Nanobody substitutions against a Listeria monocytogenes HNH endonuclease family protein

Target sequence (possibly one domain of the protein): IIADDVFLNNFSSFKTTNKLGLRYILKKINDSYSKEIAVLNDNNKIHLEHIMPIKADGWDIIKEEHEEYLWKIGNLTLLGSEYNKKSTNKIFNDKKDIYEYSEVQLTRKLLDYDEWNIDVIKERQVELAELAVNIWKV

Starting nanobody sequence: QVQLVESGGGLVQPRGSLRLSCAASGFTYRPGVMSWYRQAPGKEREMVSTIFSRIELINYSDSVKGRFTISRDNAKNTVYLHMNSLKPEDTAVYYCNAKGRDDGPWGQGTQVTVSS

A model of the two together, with the target as the first chain:
Amino acid sequence: IIADDVFLNNFSSFKTTNKLGLRYILKKINDSYSKEIAVLNDNNKIHLEHIMPIKADGWDIIKEEHEEYLWKIGNLTLLGSEYNKKSTNKIFNDKKDIYEYSEVQLTRKLLDYDEWNIDVIKERQVELAELAVNIWKV
Amino acid sequence: QVQLVESGGGLVQPRGSLRLSCAASGFTYRPGVMSWYRQAPGKEREMVSTIFSRIELINYSDSVKGRFTISRDNAKNTVYLHMNSLKPEDTAVYYCNAKGRDDGPWGQGTQVTVSS
């Protein structure tokens, strides 16, 4: 699943719909933020969350860009199933009202963003890639 | 429109120092990743240093570690490169970048020349 450390070196272009792989990567990054990470260790109610959602009505984005960036790891986080259901297709500021109650550190860091757009996704791709390199030290 | 304006270059003696500045404007978001690159004549552009403000990490190329320091003023959206112990090999046009290593925008650059 994560045998491809070379694969992680190209995170800025990395895009996949392999949910198990994405969950593993995001969980490892999340765990790197906290010394008290045992709380999240095996909750099968943790789901992938599209920050820019699958149905992006109300988002200022053209179809081609939406399709290109929807599954970029920079547009993904982890969220408990009940919060994930509430978040759905909301705009980013409304999603932050939900994220603020999450115990997932990766998701709580999204509160530091003012806006969510393609440029932010591209930047987060680079940030996550750098964290991943440090976690998997190649 | 996004603009990056580099300044602070010039002619300097070996072992001298310079401070480069890069002012970024026109972004629709606050950039968290800022880099310095350089390109010597006939050479490819190479990374010098990158600051990742949101994850509190700084990278330097091996050729400049211990001599150059990157810093950032988040309020002004400005990144600096403090260059010490300069060598003739540091002669290049220096560019800043806000979105990673291979994707624009790029500024016009600022020339640093270290006399030999």

The site was an acidic stretch of the target: a helical face bearing D119, V120, E123, V126, E127, E130 and L131, together with D112 and the loop from Y113 to N117. Nanobody residues are numbered sequentially along the chain, not by an antibody scheme. Every nanobody residue named here is numbered 103 or lower, and every target residue 109 or higher.

At the start, the nanobody's CDR1 set Y29 against D119 and V120, paired R30 with D114, and hydrogen-bonded to E123 through the backbone of G32 and V33. CDR2 covered the helix from E123 to L131 with F52, R54, I55, L57 and N59.

All structures and binding effects described here were computed, and none was measured. Each design was made from, and compared with, the best one so far, called the reference, which was initially the starting nanobody.

1. Y29V with G32K, both in CDR1, was predicted to be very damaging. Y29 had rested against target D119 and V120, and the G32 backbone had bonded to E123, but the variant could not be placed reliably on the target. Losing the ring or crowding the glycine position could each have been responsible. Neither substitution was kept.

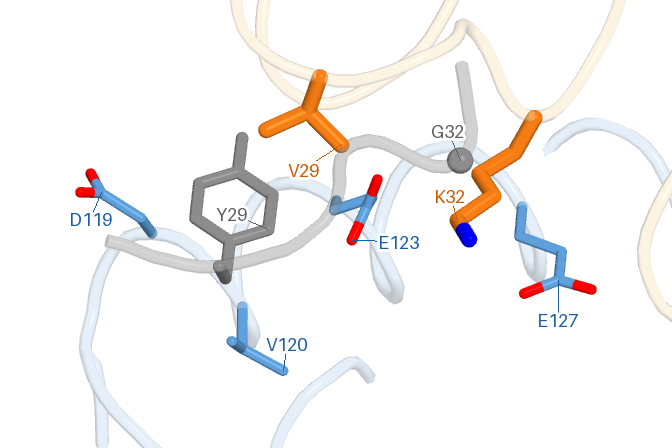
G32K and Y29V near target D119, V120, E123 and E127, with old side chains gray, new ones orange and target residues blue. Here and below, any dashes link polar atoms that lie close in one sampled model; the text goes by what most predictions agree on, which may be fewer bonds.

2. The CDR1 pair Y29R and R30K was predicted to be severely harmful. It removed the ring lying on target D119 and V120 and shortened the side chain that formed a salt bridge with D114. No dependable complex emerged, despite the added positive charge near an acidic surface, and the reference stood.

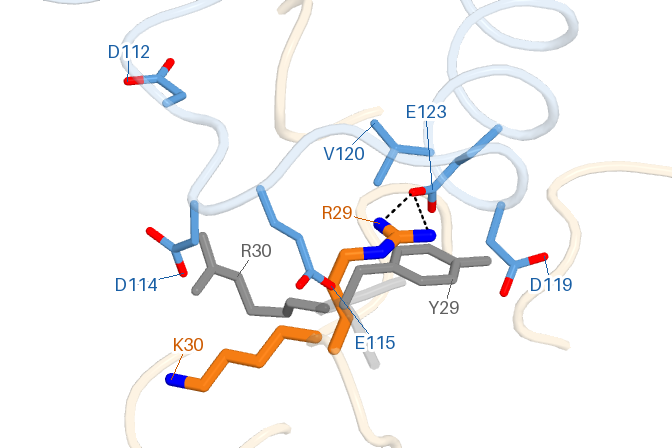
Y29R and R30K with target D112, D114, E115, D119, V120 and E123.

3. F52D, in CDR2, was predicted to be highly damaging. The phenylalanine had covered target V126 and E130, whereas the variant had no well-defined binding position. Aspartate gave up that nonpolar cover and would probably have been repelled by the nearby glutamates. F52 was retained.

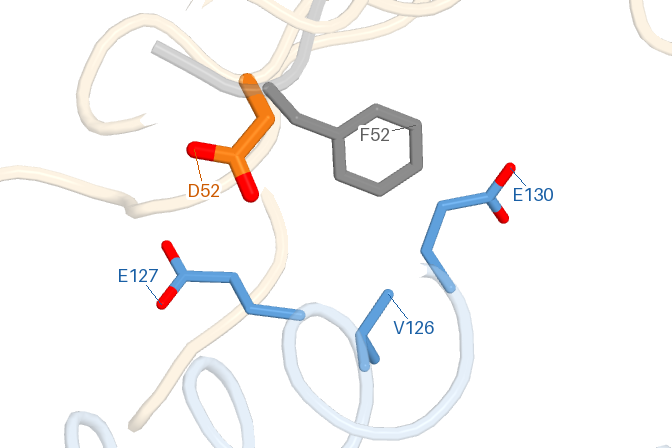
F52D, overlaid on the earlier design's pose, with target V126, E127 and E130.

4. In CDR3, D103S was predicted to be very harmful and was dropped. D103 had only grazed target K122, yet with serine the binding arrangement became uncertain. So faint a contact did not explain so large an effect.

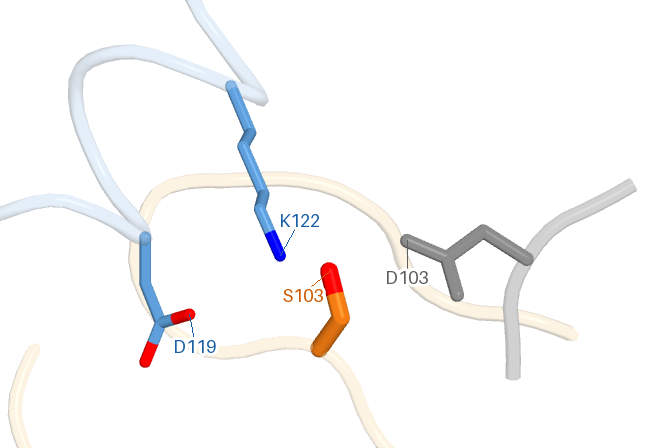
D103S, overlaid on the earlier design's pose, with target D119 and K122.

5. F52I was predicted to be strongly damaging, so the reference was unchanged. Isoleucine kept the position hydrophobic, but no trustworthy complex was obtained. This suggested that the size and flat shape of the ring mattered for covering target V126 and E130, beyond its nonpolar character.

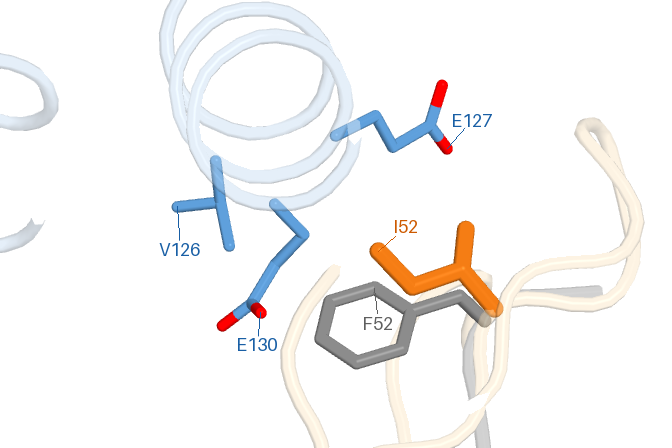
F52I with target V126, E127 and E130.

6. On its own, Y29R was predicted to be very harmful and was discarded. The tyrosine's contacts with target D119 and V120 gave way to an unresolved binding mode, perhaps because a flexible, charged chain covers valine poorly. This substitution was enough to account for design 2, leaving the effect of R30K unknown.

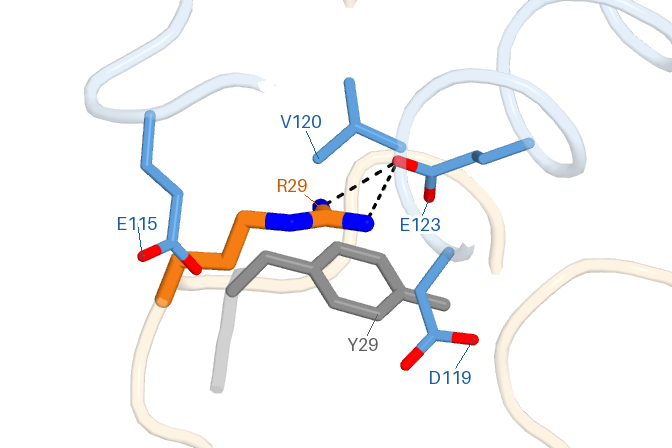
Y29R with target E115, D119, V120 and E123.

7. V33I, in CDR1, was predicted to be advantageous. Isoleucine preserved the backbone hydrogen bond to target E123 and the contacts with E123 and E127, and it also reached V126. The extra carbon probably filled space against this nonpolar spot on the helix. Elsewhere, Y29 gained contact with E115, while I55 lost contact with E130. This design became the reference.

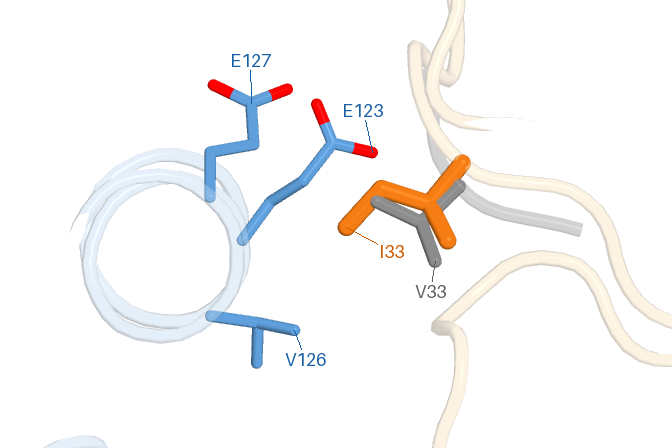
V33I with target E123, V126 and E127.

8. The CDR2 substitution R54Y was predicted to be severely damaging. In the reference, R54 formed salt bridges with target D112, E123 and E127, hydrogen-bonded to the D112 backbone, and lay against Y113 and E127. Tyrosine could offer a ring but no charge for this acidic cluster, which may be why the variant found no convincing placement. R54 stayed.

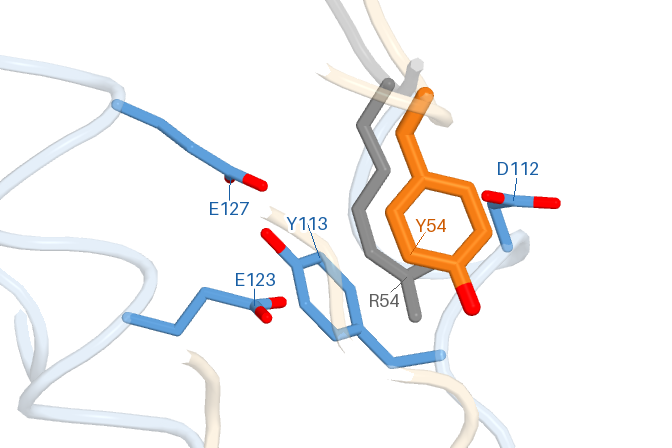
R54Y, overlaid on the earlier design's pose, with target D112, Y113, E123 and E127.

9. Together, F52K in CDR2 and R101N in CDR3 were predicted to be highly harmful. F52 had leaned on target E130 and R101 had brushed V126; the variant's contacts could not be established. Loss of the ring was a plausible cause, given designs 3 and 5, but the two effects were not separated. Both substitutions were dropped.

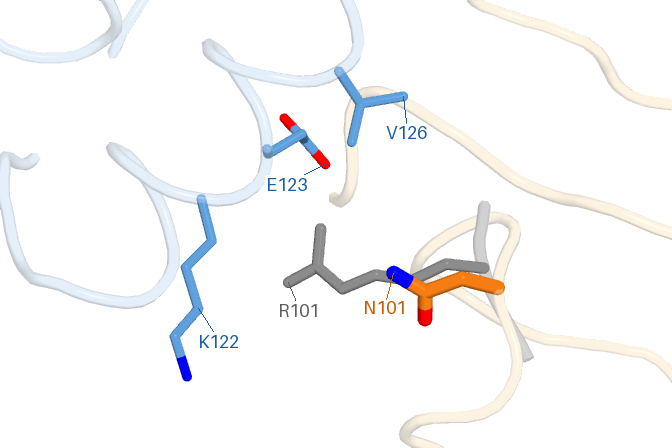
R101N, overlaid on the earlier design's pose, with target K122, E123 and V126.

10. L57K, in CDR2, was predicted to be helpful. Leucine had simply rested against target E130, whereas lysine formed a salt bridge with its carboxylate and a hydrogen bond to its backbone. A long, positively charged side chain appeared to suit this acidic edge of the site better. The new reference carried V33I and L57K.

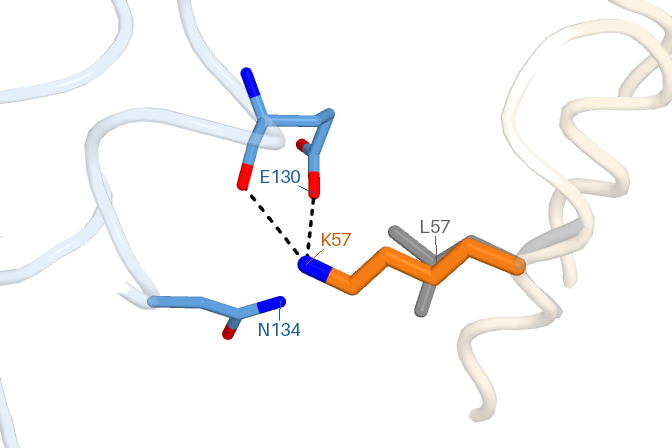
L57K with target E130 and N134.

11. T28G, in CDR1, was predicted to be tolerated, with essentially no change. Threonine had made only glancing contact with target E115 and N117, and glycine hydrogen-bonded to N117 through its backbone. The exchange brought no clear gain and was not carried forward.

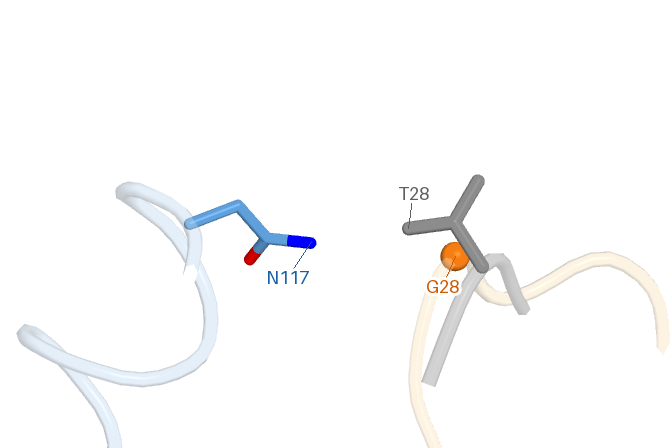
T28G with target N117.

12. R54G was predicted to be very damaging and was not kept. The salt bridges to target E123 and E127, the bond to the D112 backbone and the contact with Y113 disappeared, leaving a backbone hydrogen bond to E127. F52 gained contact with E127 and E56 paired with target K109, but K57 lost its bond to the E130 backbone and R101 left V126. The new contacts apparently could not make up for the arginine.

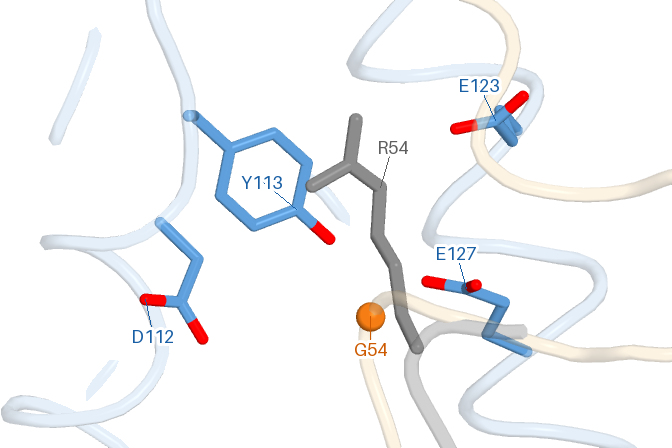
R54G with target D112, Y113, E123 and E127.

13. The CDR3 substitution D102N was predicted to be harmless, leaving the design about level with the reference. Neither residue touched the target consistently, which fitted the lack of effect from removing the charge. D102 was retained.

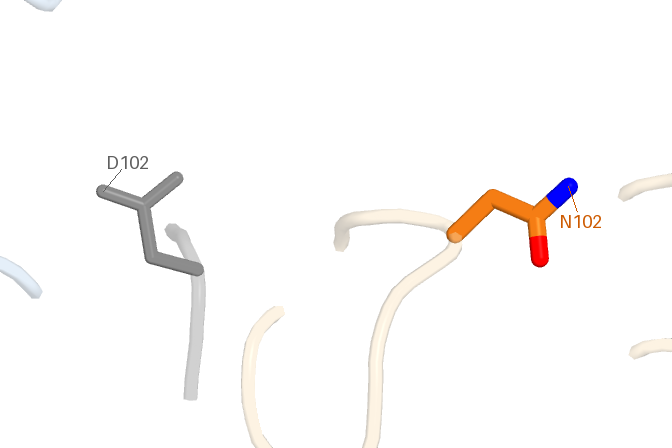
D102N, with the old binder overlaid on the new pose and no target residue close enough to draw.

14. Y29D was predicted to be harmful. Tyrosine had lain against target D119 and V120, but aspartate only skimmed V120. CDR3 made new contacts, G100 and R101 with E123 and D102 with K122, while K57 lost its bond to the E130 backbone and R101 its contact with V126. Since arginine had also done poorly here, the missing ring was a likelier explanation than the sign of the charge. Y29 stayed.

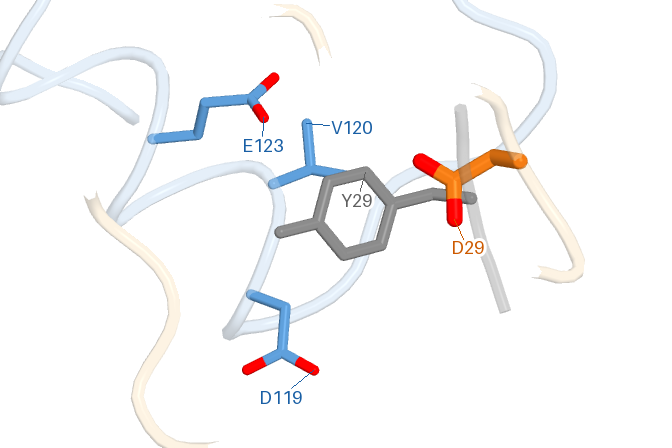
Y29D with target D119, V120 and E123.

15. R54I in CDR2, combined with D103W in CDR3, was predicted to be strongly damaging, and neither was adopted. Isoleucine could not reproduce the salt bridges to target E123 and E127, while D103 had had no lasting contact to lose. The variant could not be positioned with any certainty. Both positions had been sensitive to single substitutions, so either could have contributed.

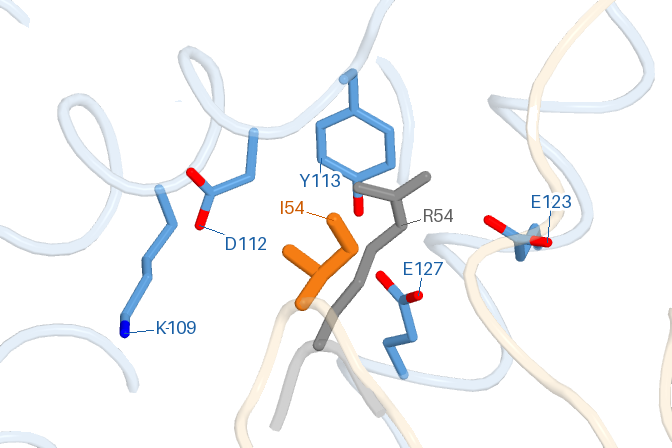
R54I with target K109, D112, Y113, E123 and E127.

16. F52N was predicted to be severely harmful and was set aside. The ring had lain against target E130, and with asparagine no reliable complex formed in the model. Acidic, branched nonpolar and neutral polar replacements had now all fared badly, pointing to a need for the aromatic ring.

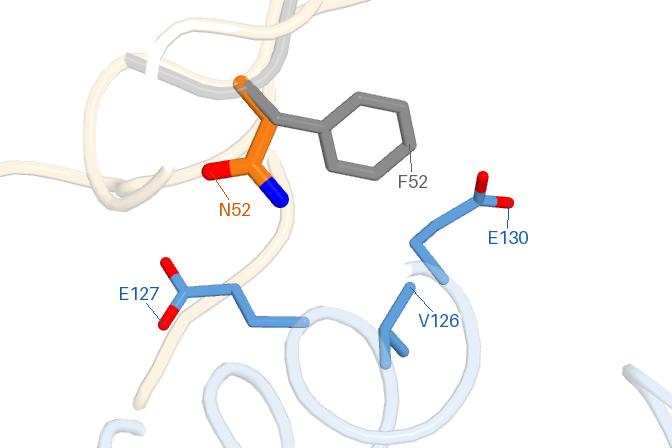
F52N, overlaid on the earlier design's pose, with target V126, E127 and E130.

17. In CDR1, I33R was predicted to be highly damaging. Isoleucine had fitted against target E123, V126 and E127 while its backbone bonded to E123; with arginine, the binding geometry was unresolved. Despite the neighboring glutamates, the space probably suited only a compact nonpolar side chain. I33 remained.

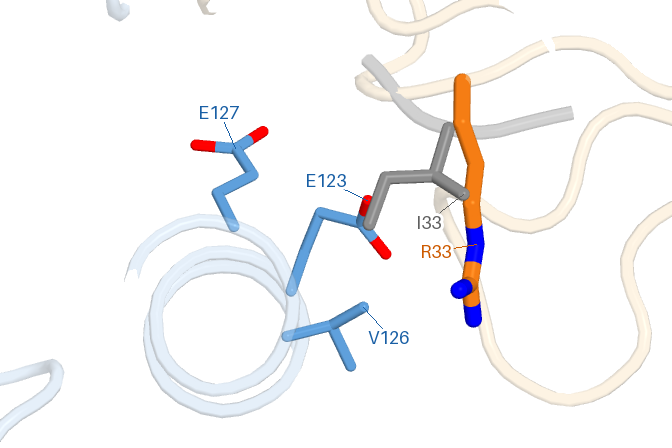
I33R with target E123, V126 and E127.

18. P31L in CDR1 with K99R in CDR3 was predicted to be advantageous. Leucine, like proline, made only marginal contact with target E123. K99 had not engaged the target consistently, but R99 lay against D119 and E123 and formed a salt bridge with D119. T28 gained a hydrogen bond to E115, the R30 backbone bonded to D114, and R101 met K122. Y29 lost contact with D119, and R54 and K57 lost their bonds to the target backbone. The new salt bridge was a plausible source of the gain, but neither substitution was tried alone, and removing proline may have reshaped CDR1. Both were kept.

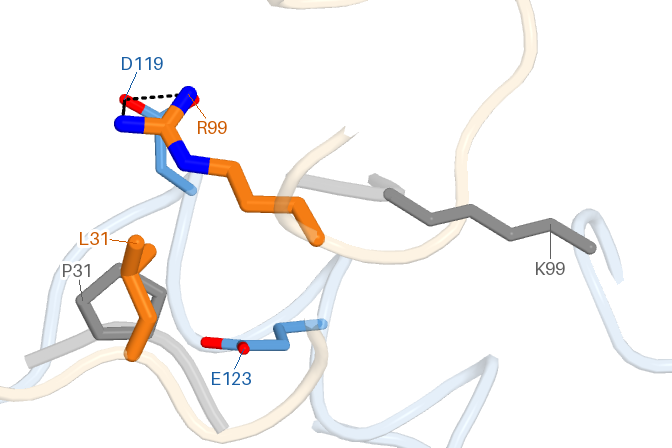
K99R and P31L with target D119 and E123.

Design 18 was the best overall, carrying P31L, V33I, L57K and K99R. It was predicted to bind far better than the starting nanobody, although its modelled interface was only moderately certain.

Final nanobody sequence: QVQLVESGGGLVQPRGSLRLSCAASGFTYRLGIMSWYRQAPGKEREMVSTIFSRIEKINYSDSVKGRFTISRDNAKNTVYLHMNSLKPEDTAVYYCNARGRDDGPWGQGTQVTVSS

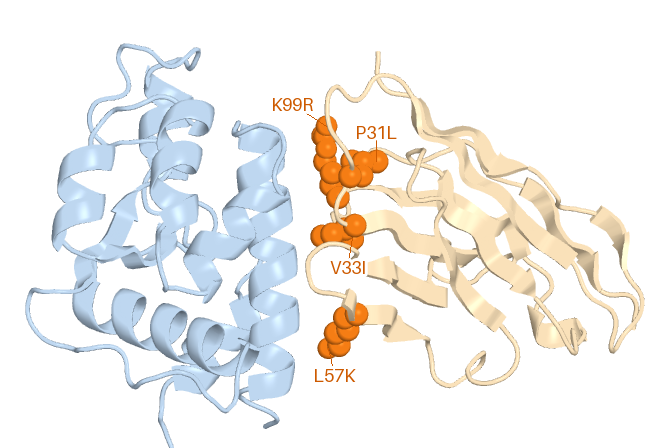
The whole final complex, with the target pale blue, the binder pale orange and side chains that differ from the start as orange spheres.

For this target, the predictions favored positive charges placed where they could reach its carboxylates: R54 at E123 and E127, K57 at E130 and, less certainly, R99 at D119. Between and beside these they favored close-fitting side chains: aromatic Y29 against V120 and the adjoining loop, isoleucine at 33 against V126, and aromatic F52 against E130. The CDR1 backbone bonds to E123, the hold of R30 on the D112 to D114 segment, and the contacts of I55 and N59 around E130 completed the core of the interface, though these were not tested individually.

The predictions disfavored removing either ring, replacing R54 with an uncharged residue, and adding positive charge merely because the surface is acidic, since arginine was damaging at both 29 and 33. They also favored keeping D103, for reasons the contacts did not reveal. Positions 28 and 102 each accepted the substitution tried there, without a predicted benefit.